# Design review of a minibinder against an FMN-dependent NADH-azoreductase

The target was an FMN-dependent NADH-azoreductase from Actinomycetes, possibly a single domain of it.

Target sequence: MLAHGATDLDRLGELVNSPAQQRAWAIVEPLLAELRAADIVLIGTPMYNYSIPAGLKAWLDQITFPRMSLAPTRFVVASARGGAYSPGTPKAIYDYQERYLRDFFAGHFAVEDTVFVHSELVNSRQDPALAHLRDKHDASHAAALATARTLGKEY

Starting binder sequence: MDVDINEILVEILSNLPKKKVKIALFLFYESDDGSEYIIDEKNKEEVKKELKKKVKKNRKKKKKK

All structures and binding effects described here were computed, and none has been tested by experiment.

## The binder's first strand and its neighbors

With I23K+F26L, binding was predicted to be better than in the starting design. The binder's I23 had rested against target L42, whereas K23 hydrogen-bonded through its backbone to target D39. F26 had reached target L31, L35, V41 and W59 and paired with the backbone of L42 and G44, while L26 simply lay against L42.

The strand pairing had slipped by one residue, so that binder L25, L27 and Y29 took over the backbone bonds of A24, F26 and F28. This new register may have explained the gain, though the variant did not separate its mutations. Both were carried forward as the baseline.

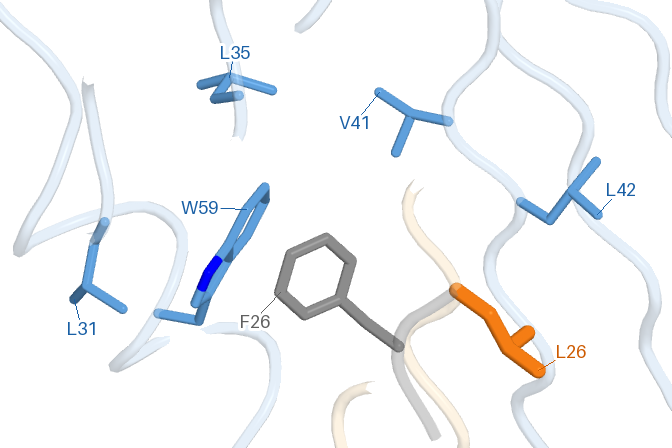
F26L near target L31, L35, V41, L42 and W59, with the old side chain in gray, the new one in orange and target residues in blue. Dashes in these pictures mark polar contacts in a single prediction; the text counts only contacts that most of the models share.

The predicted affinity of K23V+S31K trailed that of the baseline. V23 met target L42 but gave up the backbone bonds to D39, and K31 lost the serine's faint contact with target Y48 and P53. Some hydrophobic contacts of the starting design returned, while binder D4 left target S119 and binder L16 left target I40. Looser pairing at the start of the strand was a plausible cause, although S31K could have contributed.

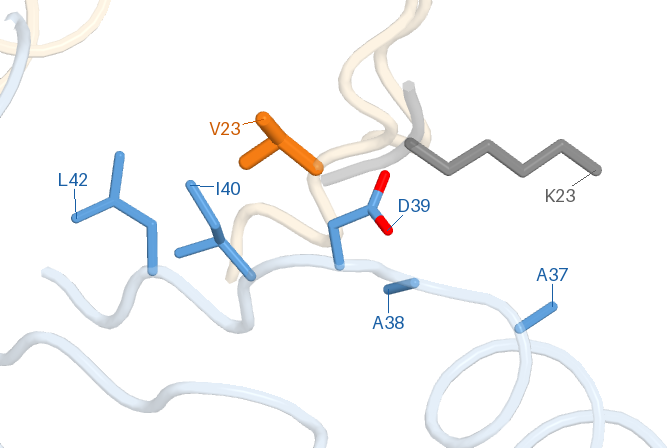
K23V beside target A38, D39, I40 and L42.

K22L+Y29T made modeled binding weaker. The backbone of K22 had bonded to target D39, and L22 held no lasting contact. Y29 had paired with target G44 and covered G55 and L56, whereas the shorter threonine only grazed G44. Binder K23, L26 and F28 also lost contacts, suggesting that the strand had loosened along its length.

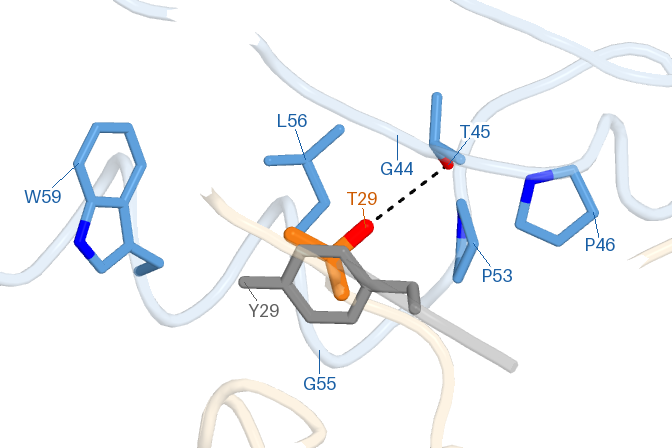
Y29T with target G44, P53, G55, L56 and W59.

For V21L+L26F, predicted binding deteriorated sharply relative to the baseline. L21 lost the valine's marginal contact with target D39 and I40, while F26 lay against target L42 as leucine had. Farther away, binder D4, I12 and L16 lost interactions with target S119, L151 and I40, respectively, and binder N15 moved against target G152 and K153. The binder's first helix appeared to have been displaced.

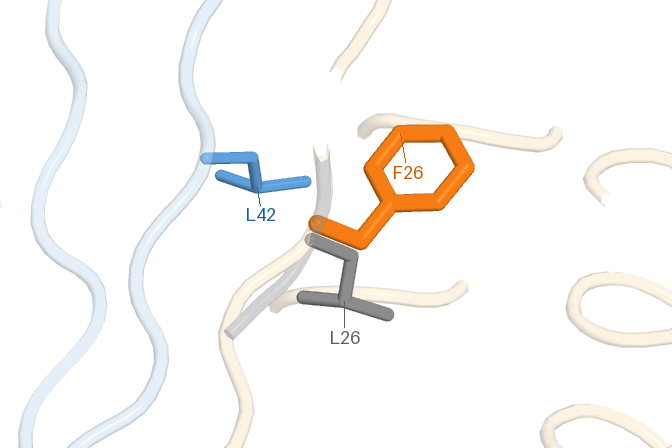
L26F against target L42.

With L25H+I38M, binding was likely to be poorer. H25 kept the backbone pairing with target I40 and L42 and the contact with L35, and also reached E34. M38, on the binder's second strand, touched target E34 as isoleucine had. Binder Y29 and E36 even gained hydrogen bonds to target G55 and W59, so the contacts did not explain the decline.

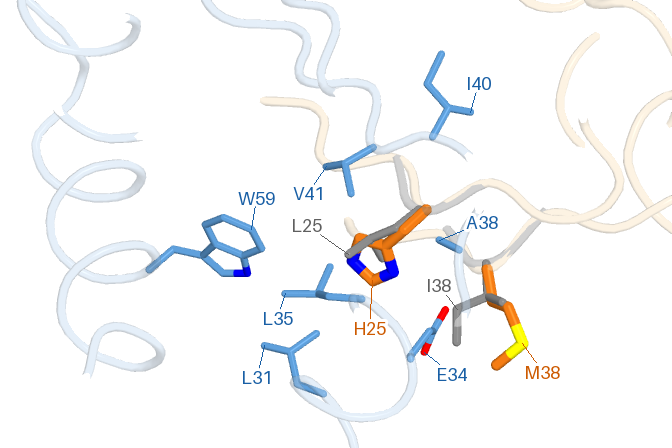
L25H+I38M near target L31, E34, L35 and W59.

The computed affinity of L26F alone fell far below that of the baseline. F26 returned to its original place against target V41 and W59, pairing with L42 and G44. As with V21L+L26F, the binder lost interactions with target S119, L151 and I40.

This variant isolated the value of leucine at position 26 when K23 was present. The ring made different contacts in the two L26F variants, yet the helix changed similarly, suggesting that leucine better allowed strand and helix to fit the target together.

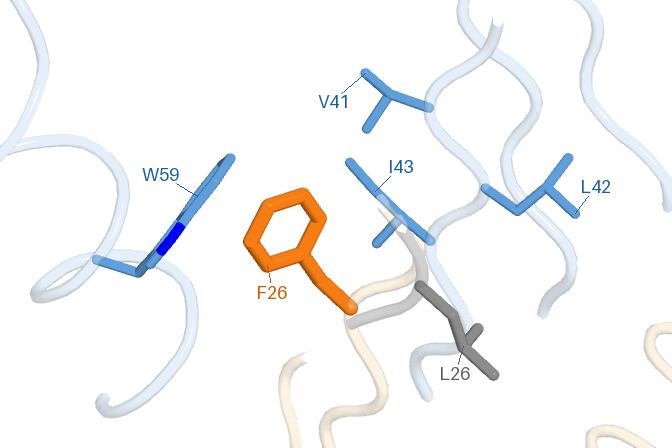
L26F with target V41, L42, I43 and W59.

Y29T+D32G made predicted binding much weaker. T29 again lost the tyrosine's backbone bond to target G44 and its packing against G55 and L56. In the following binder loop, D32 had hydrogen-bonded to the backbone of target A54 and G55, and glycine kept no stable contact. Both variants containing Y29T lost ground, consistent with an anchoring role for tyrosine, although that mutation was never tested alone.

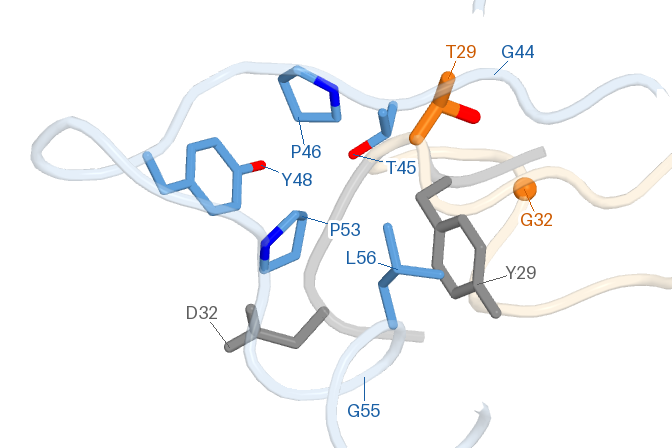
Y29T+D32G near target G44, P46, Y48, G55 and L56.

## The binder's first helix

For I12M+S31T, modeled binding deteriorated relative to the baseline. I12 had sat among target L42, A148 and L151. Methionine kept A148 and L151 and extended to V76, A78 and V117, but left L42. T31 remained as peripheral as serine. The broader reach brought no net benefit, perhaps because a compact, branched side chain suited this hydrophobic patch better than a flexible one.

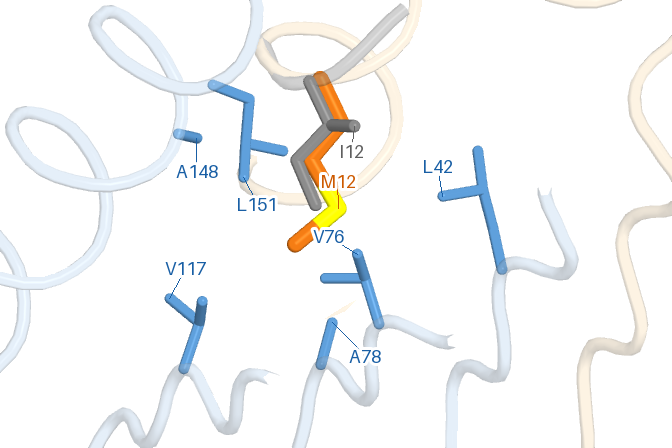
I12M among target L42, V76, A78, V117, A148 and L151.

With E7S+E11V, binding was expected to be comparable, and the baseline was kept. S7 lost the glutamate's hydrogen bond to target H141. V11 lost the salt bridge to target R149 but still lay against A148 and R149. These polar interactions seemed to contribute little, as often happens where water competes for the same groups.

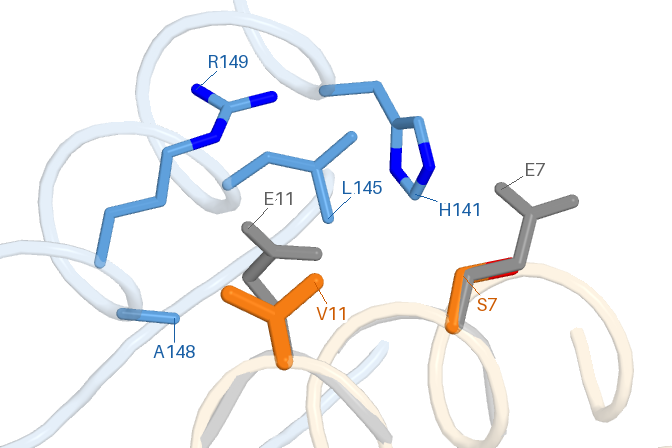
E7S+E11V facing target H141, L145, A148 and R149.

The predicted affinity of D4L+E7F roughly equaled that of the baseline, which stayed in place. D4 had formed a hydrogen bond with target S119 and a salt bridge with R125. Leucine instead nestled against target V122, R125 and H141, while F7 only brushed H141 and L145. Nonpolar contact may have compensated for the lost polar bonds, and E7 again appeared replaceable.

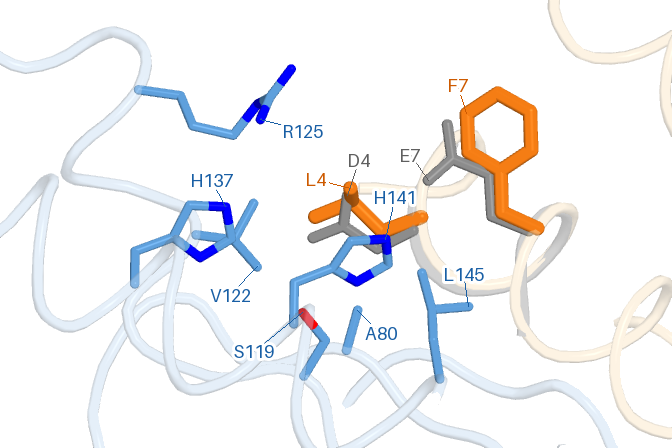
D4L+E7F with target S119, V122, R125, H141 and L145.

I8F+K23M made computed binding much weaker. I8 had fitted between target A78, V117 and A144, and phenylalanine additionally pressed against H118, S119, H141 and L145. M23 exchanged the backbone bonds to target D39 for contact with I40 and L42, and binder K20 let go of target Y155. The ring may have crowded its pocket, but the loss at D39 also echoed K23V, so neither mutation could take the blame alone.

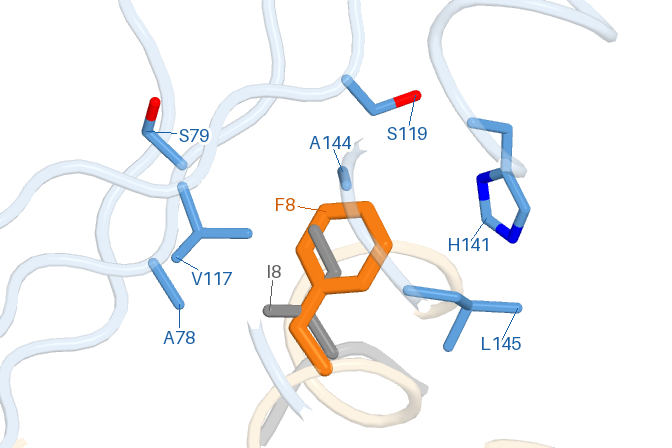
I8F among target A78, V117, S119, H141, A144 and L145.

For I8K+S31K, predicted binding deteriorated greatly. K8 stayed in the isoleucine's pocket and hydrogen-bonded to target S119 and the backbone of S79 and V117, while binder D4 lost its bond to S119. The backbone of K31 replaced that of binder E30 in bonding to target Y48. The new bonds probably did not repay the cost of placing a charge in nonpolar surroundings, though S31K may have shared responsibility.

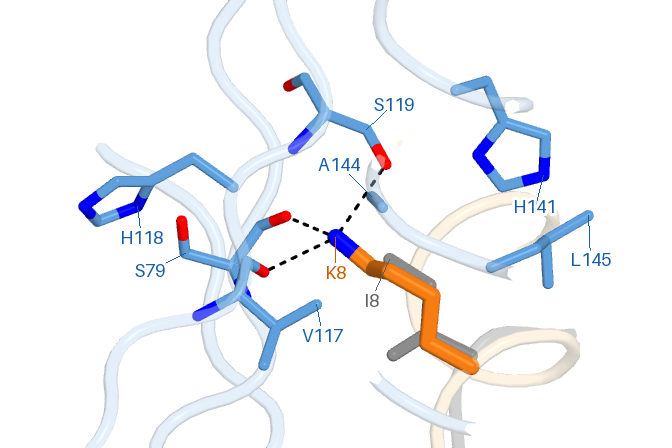
I8K with target S79, V117, S119, H141 and A144.

## The strand along target I40 to G44

With L27D, binding was likely to be poorer. Aspartate preserved the backbone pairing with target L42 and G44 and still touched W59, but lost the leucine's contact with I43. New contacts from binder K23 and L25 to target A38 and V41 did not make up the difference. Since the pairing survived, the decline pointed to a need for a hydrophobic side chain here.

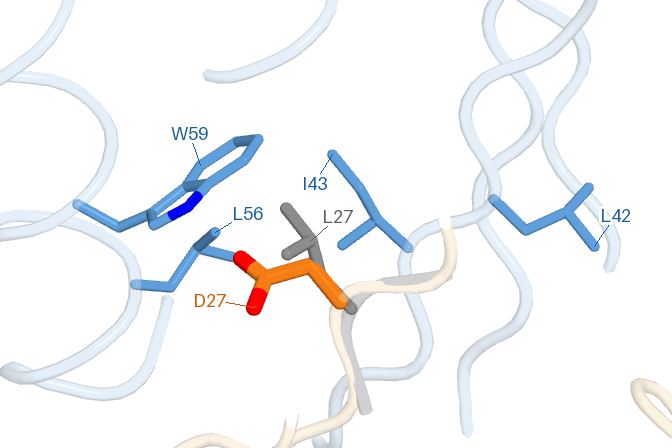
L27D beside target L42, I43, L56 and W59.

The modeled affinity of A24L+D32G trailed that of the baseline. L24 settled against target I40 and L42, where alanine had only skimmed A38 and I40. G32 lost the bonds to target A54 and G55 and took over the bond to Y48 from binder E30. Both D32G variants thus lost the same loop attachment, a plausible cause, though the effect of A24L remained unresolved.

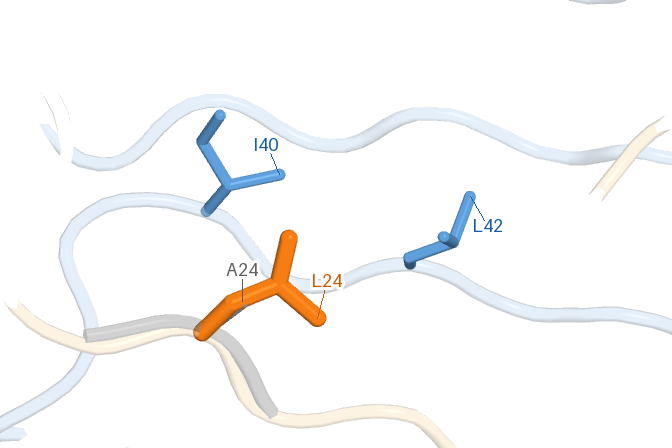
A24L next to target I40 and L42.

A24I made predicted binding stronger, and this variant became the baseline. The isoleucine itself made only light contact with target I40 and L42, and the gains appeared around it. Binder L9 reached target L42, binder V21 reached target I40, and binder K23 added backbone pairing with I40. Beta-branched residues favor extended strands, so isoleucine may have helped by steadying the strand and positioning its neighbors.

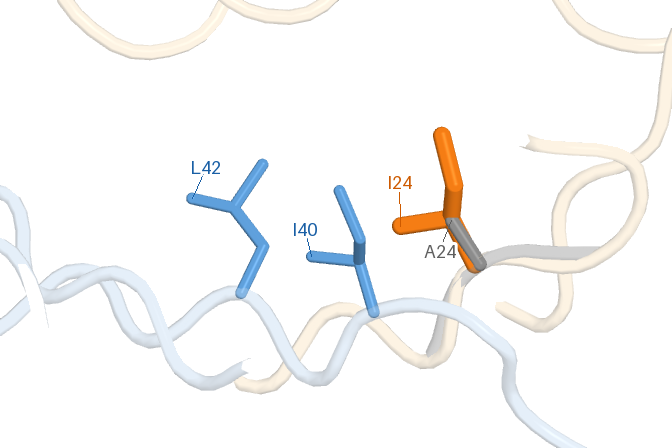
A24I next to target I40 and L42.

## The helix pocket and the binder's C-terminus

For I8K alone, computed binding deteriorated relative to the new baseline. Lysine kept contact with target A78, V117 and A144 but lost H141. It again bonded to target S79, V117 and S119, and binder D4 again lost its S119 bond. The mutation was therefore unfavorable by itself, probably because burying the charge cost more than the hydrogen bonds returned.

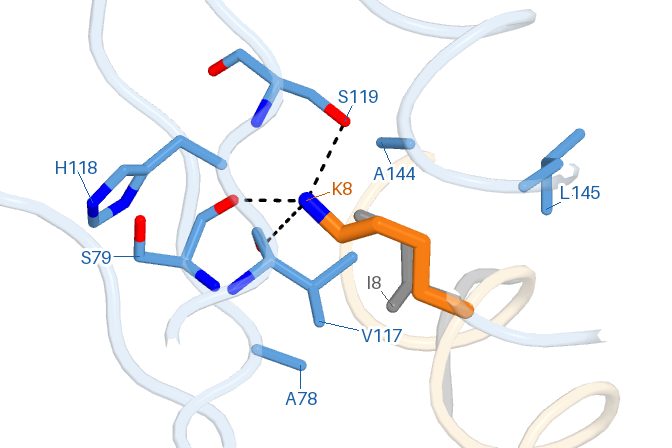
I8K among target A78, S79, V117, S119 and A144.

With K62R+K65Q, binding was expected to be comparable, and the mutations were not kept. K62, on the binder's second helix, had scarcely reached target Q126, and arginine sat near the similarly charged target R125. Neither residue at binder position 65 made a stable contact. This end of the binder seemed too peripheral for these changes to matter.

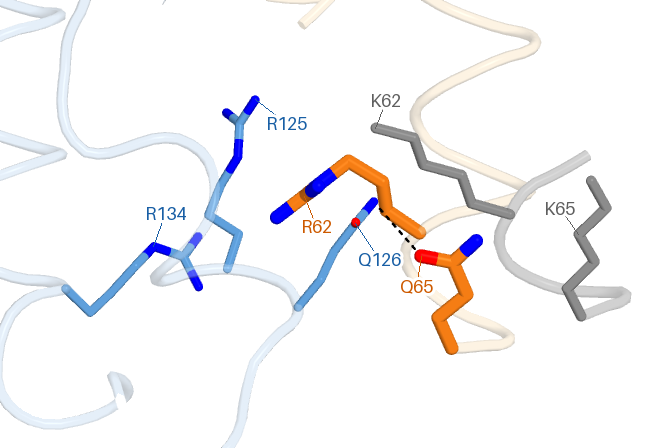
K62R+K65Q near target R125, Q126 and R134, with the old binder laid onto the new pose.

## The interface as a whole

The best design overall was I23K+A24I+F26L. It was predicted to bind better than the starting design, and its interface was modeled with confidence.

Final binder sequence: MDVDINEILVEILSNLPKKKVKKILLLFYESDDGSEYIIDEKNKEEVKKELKKKVKKNRKKKKKK

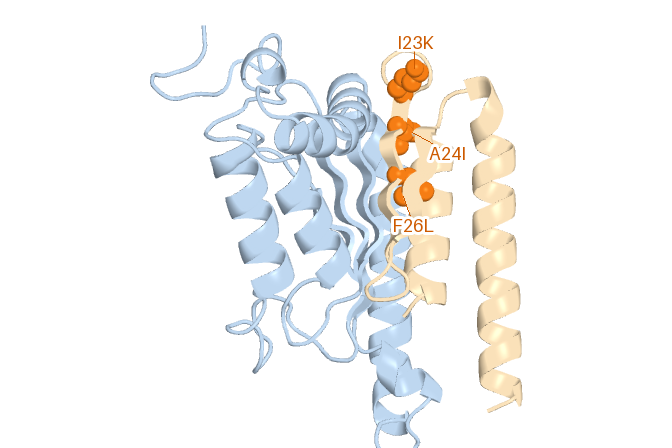
The final complex, with the target in pale blue, the binder in pale orange and side chains that differ from the start as orange spheres.

The predictions favored a binder strand paired along target D39 to G44 through binder positions 23, 25, 27 and 29. The preferred strand had lysine at 23, isoleucine at 24, leucine at 26, and a hydrophobic residue at 27 against target I43 and W59. Evidence from paired mutations also supported keeping binder L25 against target L35, and binder Y29 and D32 beside target A54 to L56.

On the first helix, the predictions favored medium-sized aliphatic side chains: I8 between target A78, V117 and A144, and, less certainly, I12 against target L42, A148 and L151. Binder I5, L9 and L13 also lined the interface but were never varied. Positions 4, 7, 11, 62 and 65 tolerated the substitutions tried.

The clearest things to avoid, by prediction, were phenylalanine at 26 alongside K23 and a charge at 8 or 27. An aromatic ring at 8, valine or methionine at 23, threonine at 29 and glycine at 32 were suspect, but appeared only in combinations. Extra contacts did not reliably improve predicted binding, and the models favored side chains that left both the strand pairing and the helix packing intact.